Biochemist: The target is a HIT domain-containing protein from Bradyrhizobium.

Target sequence: MIDCPFCKIVSGEIASAKVYEDEEHLAFLDIRPQSPGHTLIIPKKHQRWVWDVPNVGAYFEVVRTVARAMQKAFCEEIHSRIMGEEVPHAHIWLYPAPGRAKGDPRDFERNAKAIRDALEPQ

Starting minibinder: GPPFTEREFKRFEREKLRYLYELYADLSEARFTGEASEEELEERRRKIRSLEEELREFRREYREEVAQ

Predicted structure:
Amino acid sequence: MIDCPFCKIVSGEIASAKVYEDEEHLAFLDIRPQSPGHTLIIPKKHQRWVWDVPNVGAYFEVVRTVARAMQKAFCEEIHSRIMGEEVPHAHIWLYPAPGRAKGDPRDFERNAKAIRDALEPQ
Amino acid sequence: GPPFTEREFKRFEREKLRYLYELYADLSEARFTGEASEEELEERRRKIRSLEEELREFRREYREEVAQ
Repeated sequence: MIDCPFCKIVSGEIASAKVYEDEEHLAFLDIRPQSPGHTLIIPKKHQRWVWDVPNVGAYFEVVRTVARAMQKAFCEEIHSRIMGEEVPHAHIWLYPAPGRAKGDPRDFERNAKAIRDALEPQ
Repeated sequence: GPPFTEREFKRFEREKLRYLYELYADLSEARFTGEASEEELEERRRKIRSLEEELREFRREYREEVAQ
């Protein structure tokens, strides 16, 4: 979708701090994080809702993979929300429990690296 | 002729897209925290819609100039 900011992040037209990518999915840090490591996980193909994603099981396996890395990196329970109202592109939030994880939520490169370093080999 | 080179146009377009993305992120945060009134949220939505229209017009005007 031409005006969708998440489609522009997938194309690289908008910069992002990426933490995971495969053929169908992208994960990157939220620019208004609720906690260190607050991550959005999206399908690369524009889908309106999480529930429209054709292989939603594979999408949730990526969510699990990133969430486990975040547990290791931040040592906190990981919260999640299914989103889609403001940006009309399917996305899932993952974020450590607000107010508990140590670190600066806006240190994007440090936080992204911490998640990437904690990912299991795919 | 167009007022910008293609490289300059793409830079301005990316800057506008980045600003729009920031406005969406600000709106999502405001809704999540619950600290903004419904009127404040709607005002922010109007600003987002206005900027989206501005971006579409910016692209349209550039494409028309290039085609001439």

All structures and effects on binding discussed here are computed predictions, not laboratory measurements.

The first step is F32D, in the binder's first helix. Does it help, hurt, or make no difference?

Structural biologist: It is predicted to hurt. The phenylalanine rests against target Q34, R81, W93 and Y95. Aspartate hydrogen-bonds to Q34, forms a salt bridge with R81 and still meets W93, but loses Y95. The polar bonds apparently cannot replace a broad aromatic surface, so the starting design remains our reference, the best so far.

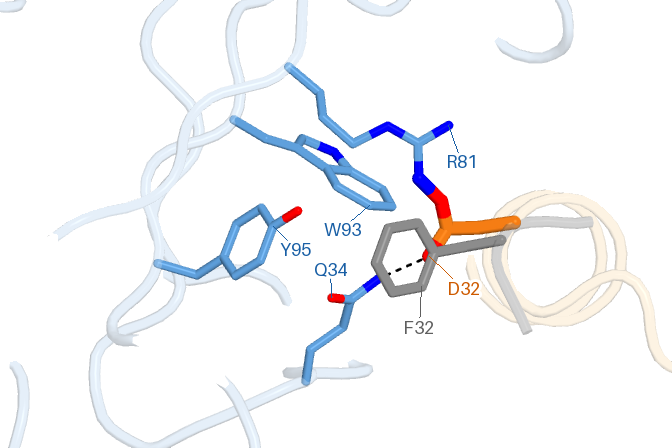
F32D beside target Q34, R81, W93 and Y95, with the old side chain gray, the new one orange and target residues blue. Throughout, dashed lines are the polar contacts of just the one model drawn; the text follows the consensus of the predictions, so the two can differ.

Biochemist: How do you rate R31K, one position earlier?

Structural biologist: Most likely beneficial, by the prediction. Like arginine, lysine pairs with target E85 and E86 and lies against E86. Binder R45, on the second helix, also gains a salt bridge to that E86, perhaps because the slimmer lysine leaves room. The reference now carries K31.

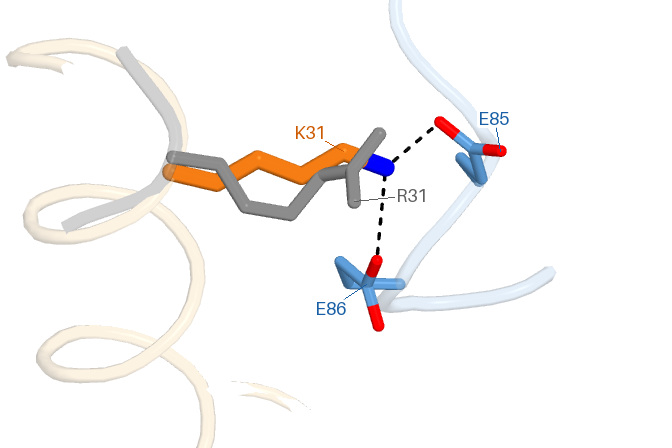
R31K with target E85 and E86.

Biochemist: Does A25S, in the first helix, make the binder stickier?

Structural biologist: No, it is modelled as less sticky, and A25 stays. Either residue touches target I31 and R32, but contacts shift elsewhere. Binder L17 leaves target I14, and binder R18 loses its hydrogen bond to the target's A15 backbone. Gains such as a hydrogen bond from binder S28 to target E86 seem not to compensate.

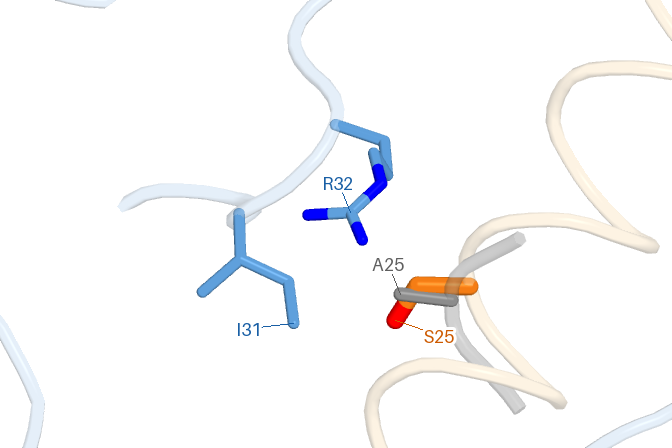
A25S with target I31 and R32.

Biochemist: Rate R59Y, on the second helix: helps, hurts, or neutral?

Structural biologist: Hurts, in the prediction. Arginine forms a salt bridge with target D3, though it sits near the target's positive K8. Tyrosine instead lies against target I2 and D3 and hydrogen-bonds to the I2 backbone. The first helix also loses contacts with target I14 and A15, so the missing bridge may be only part of the cost. The reference keeps R59.

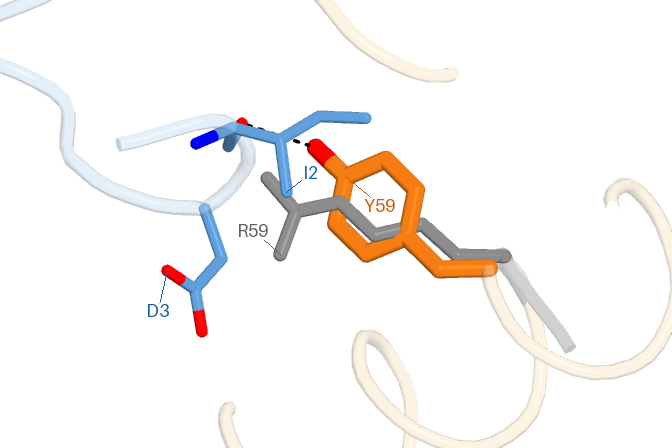
R59Y near target I2 and D3, with the old binder laid onto the new pose.

Biochemist: How does S50E rate as a change to binding?

Structural biologist: Most likely neutral, as computed. Neither serine nor glutamate makes lasting contact with the target from this spot on the second helix, which fits the lack of effect. The edit is not carried forward.

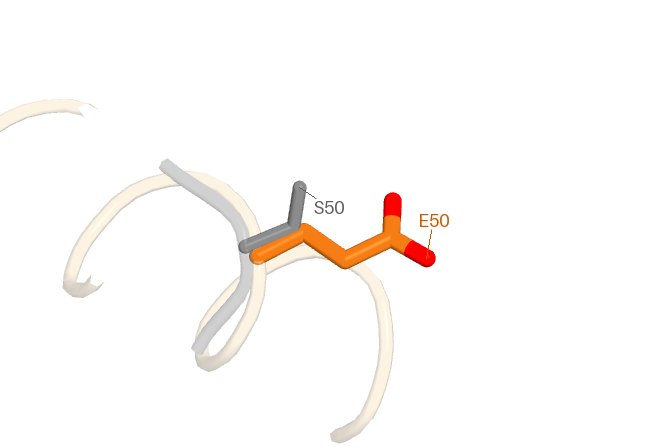
S50E, with no target residue close enough to draw.

Biochemist: Is the binder stickier with S28E?

Structural biologist: Yes, it is expected to be stickier. This first-helix serine only grazes target E86 and W93. Glutamate lies along E86 and hydrogen-bonds to H91, on a target strand. Its extra length probably brings a hydrogen-bond acceptor within reach of the histidine. E28 joins K31 in the reference.

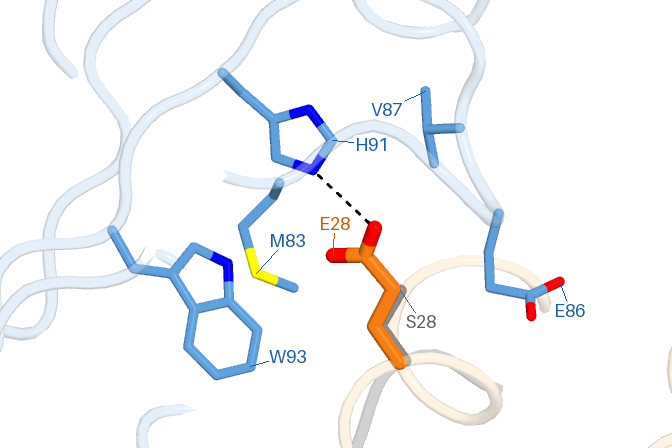
S28E among target M83, E86, V87, H91 and W93.

Biochemist: The next step is K31Y. Helpful, harmful, or neutral?

Structural biologist: Harmful to predicted binding. Tyrosine still touches target E85 and E86, but cannot form lysine's salt bridges. Binder E28 also shifts from target E86 toward M83, W93 and the negatively charged D30. The acidic target loop appears to prefer a positive partner, and K31 stays.

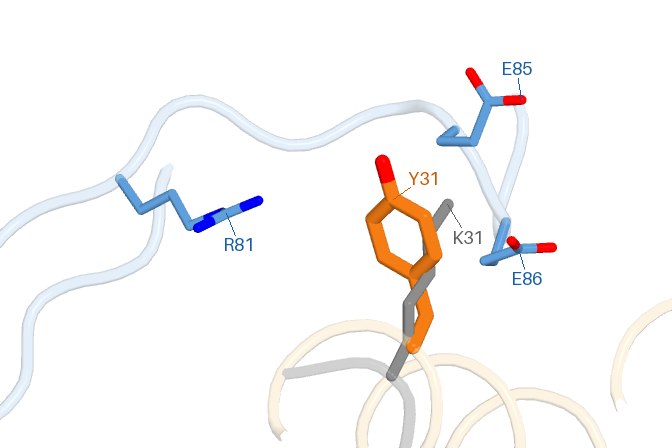
K31Y with target E85 and E86.

Biochemist: What is your rating for F32E?

Structural biologist: Most likely harmful, according to the prediction. Glutamate makes a salt bridge with target R81 and touches M83 and W93, but gives up the ring's contacts with Q34 and Y95. As with aspartate, pairing charges seems a poor trade for aromatic packing. The reference is unchanged.

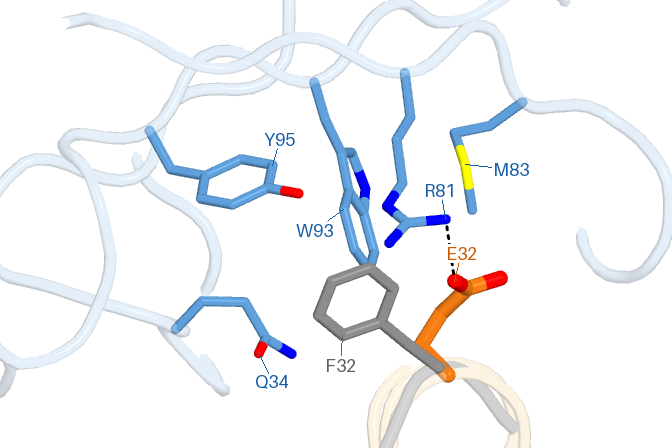
F32E with target Q34, R81, M83, W93 and Y95.

Biochemist: Does the opposite charge, F32R, make it stickier?

Structural biologist: No, it is computed to be less sticky. Arginine keeps target Q34 and W93 but loses R81 and Y95, and binder A25 parts from the target's R32. With both charges faring worse, the likely common cause is loss of the ring, so F32 stays.

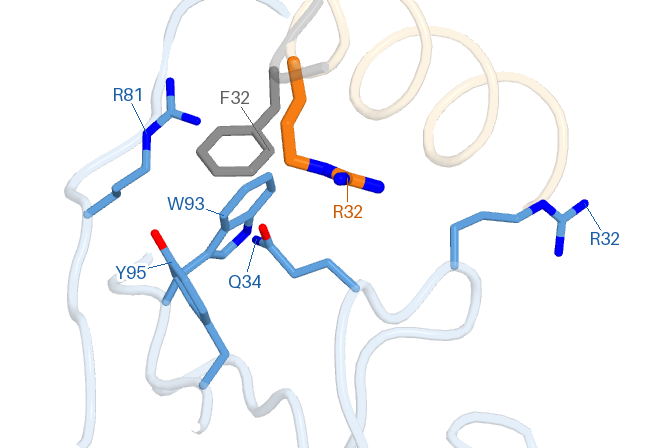
Binder edit F32R with target R32, Q34, R81, W93 and Y95.

Biochemist: Rate E28R: helps, hurts, or neutral?

Structural biologist: It is predicted to hurt badly. Arginine forms a salt bridge with target D30, bonds to the E86 backbone and touches W93, but the hydrogen bond to H91 disappears. Binder L17, E22 and R45 also lose their respective contacts with target I14, I31 and E86. Accommodating the long, positive side chain may disturb the wider interface. The reference keeps E28.

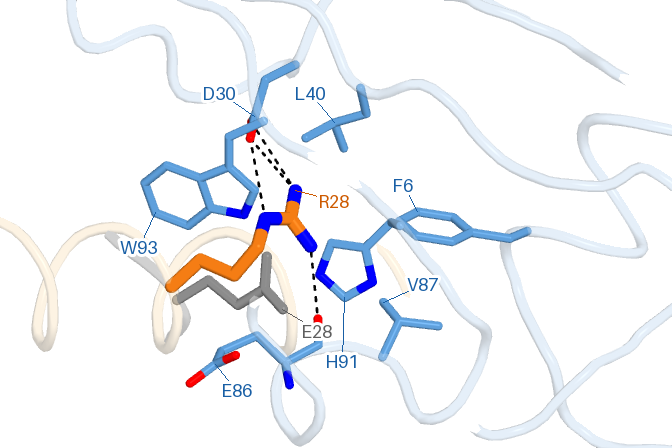
E28R with target residues including D30, E86, H91 and W93.

Biochemist: How do you rate R59Y now that the reference has E28?

Structural biologist: Most likely harmful again, in the prediction. This time tyrosine contacts only target I2, and binder E52 comes near the like-charged target D3. Both attempts remove arginine's salt bridge to D3, which suggests that it is worth having. R59 stays.

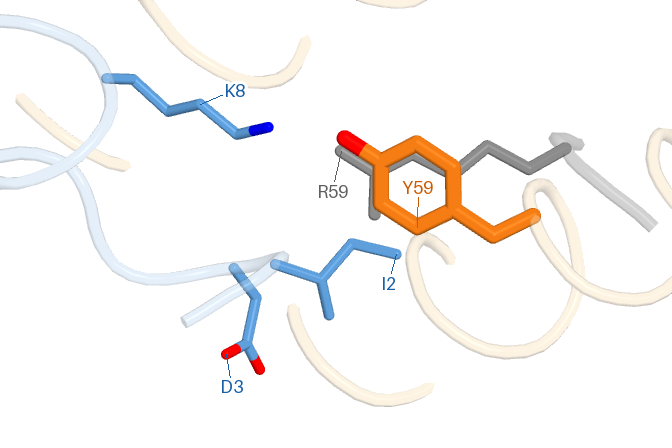
R59Y with target I2, D3 and K8.

Biochemist: Does R44I, on the second helix, make the binder stickier?

Structural biologist: Yes, it is modelled as stickier, and I44 enters the reference. Neither residue has a stable contact with the target. Elsewhere, binder L17 picks up target D3, while binder E28 stops leaning on target E86. These shifts do not clearly explain the gain.

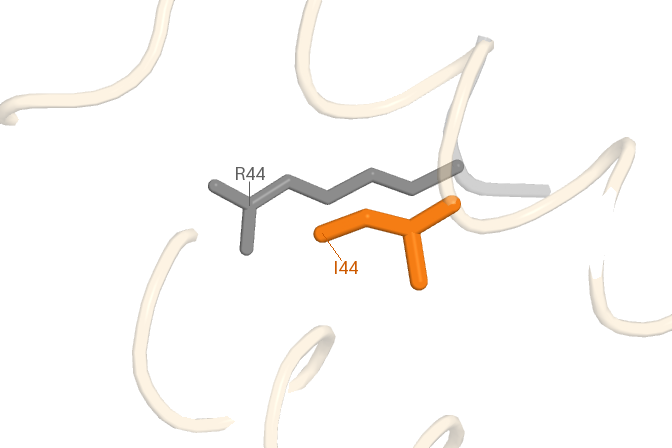
R44I, with no target residue near enough to show.

Biochemist: Does A25D help, hurt, or leave things as they are?

Structural biologist: It hurts predicted binding a great deal. Aspartate retains alanine's contacts with target I31 and R32, but brings a negative charge close to target D30. Since uncharged serine also fares worse, the site probably suits a small nonpolar residue, with repulsion adding to the penalty here. The reference keeps A25.

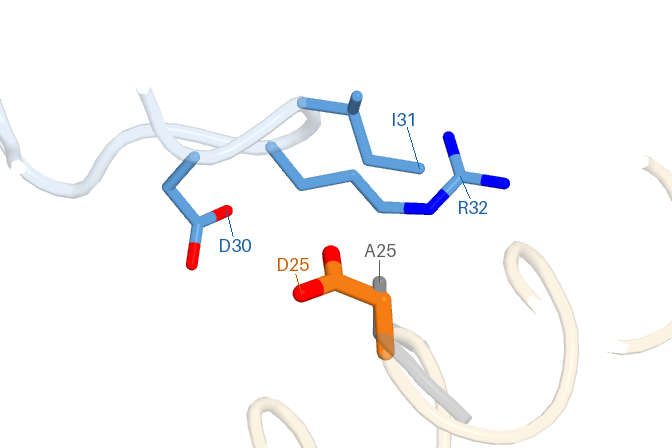
A25D with target D30, I31 and R32.

Biochemist: Rate the neighbouring edit, Y24K, for its effect on binding.

Structural biologist: Most likely very harmful, as computed. In the reference, tyrosine spans target M1, P5, E86 and V87, whereas lysine reaches only E86 and V87. Binder L17 and Y21 also lose hold of target I14. A flexible chain seems unable to link these separate stretches of the target as the ring does. Y24 stays.

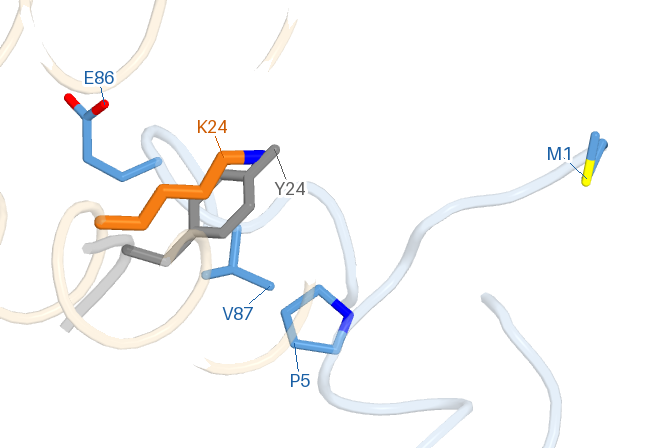
Y24K with target M1, P5, E86 and V87.

Biochemist: Is the binder stickier with Y21I, a turn earlier on that helix?

Structural biologist: No, it is expected to be far less sticky. Tyrosine covers a hydrophobic patch of target P5, I9, I14 and I31. Isoleucine touches P5, F6 and I9 but misses I14 and I31, and binder Y24 loses target M1. Being hydrophobic is apparently not enough without the ring's reach, so the edit is dropped.

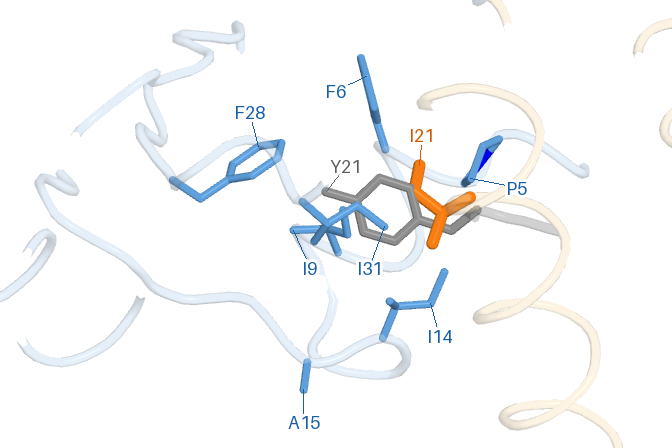
Y21I with target residues including P5, F6, I9, I14 and I31.

Biochemist: And Y21V: helps, hurts, or neutral?

Structural biologist: Hurts severely, by the prediction. Valine holds target P5 and I14 but loses I9 and I31, and binder R18 no longer bonds to the target's A15 backbone. Like isoleucine, it looks too short to cover the patch. The reference keeps Y21.

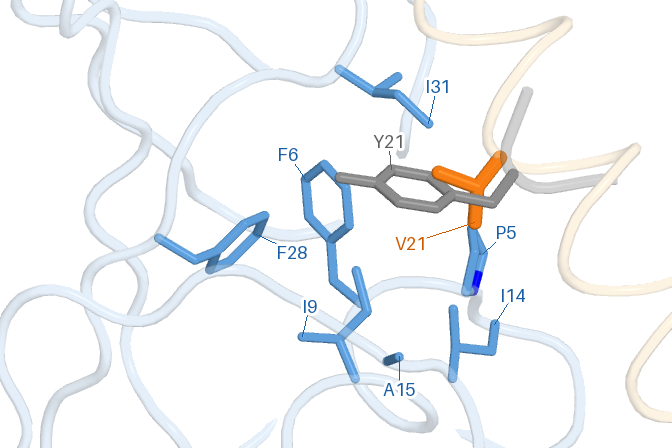
Y21V with target residues including P5, F6, I9, I14 and I31.

Biochemist: Which design comes out best overall?

Structural biologist: The one carrying S28E/R31K/R44I. Its predicted binding is far better than the starting design's, and its interface is modelled with confidence.

Final sequence: GPPFTEREFKRFEREKLRYLYELYADLEEAKFTGEASEEELEEIRRKIRSLEEELREFRREYREEVAQ

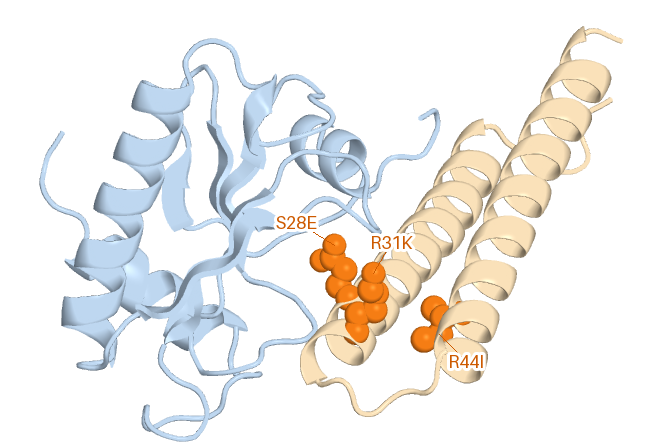
The whole final complex, with the target pale blue, the binder pale orange and the side chains changed by S28E/R31K/R44I as orange spheres.

Biochemist: So what does this target want from a binder?

Structural biologist: The predictions favor an interface carried by the first helix, with aromatic side chains at binder positions 21, 24 and 32. Y21 covers the hydrophobic patch around target I9 and I14, Y24 reaches from target P5 to V87, and F32 sits against target W93 and Y95. Between them, position 25 does best small and nonpolar, and position 28 as a glutamate that can reach target H91.

They also favor positive charges facing the target's acidic loops: lysine at 31 for target E85 and E86, supported by binder R45, and arginine at 59 for target D3. Isoleucine is preferred to arginine at binder position 44, though the reason is unclear.

The edits to avoid, on these predictions, are swapping the rings for charged or short branched side chains, putting a polar residue at 25 or arginine at 28, and trading the charges at 31 or 59 for tyrosine. A new salt bridge is no guarantee of better modelled binding when existing packing or hydrogen bonds are lost along the way.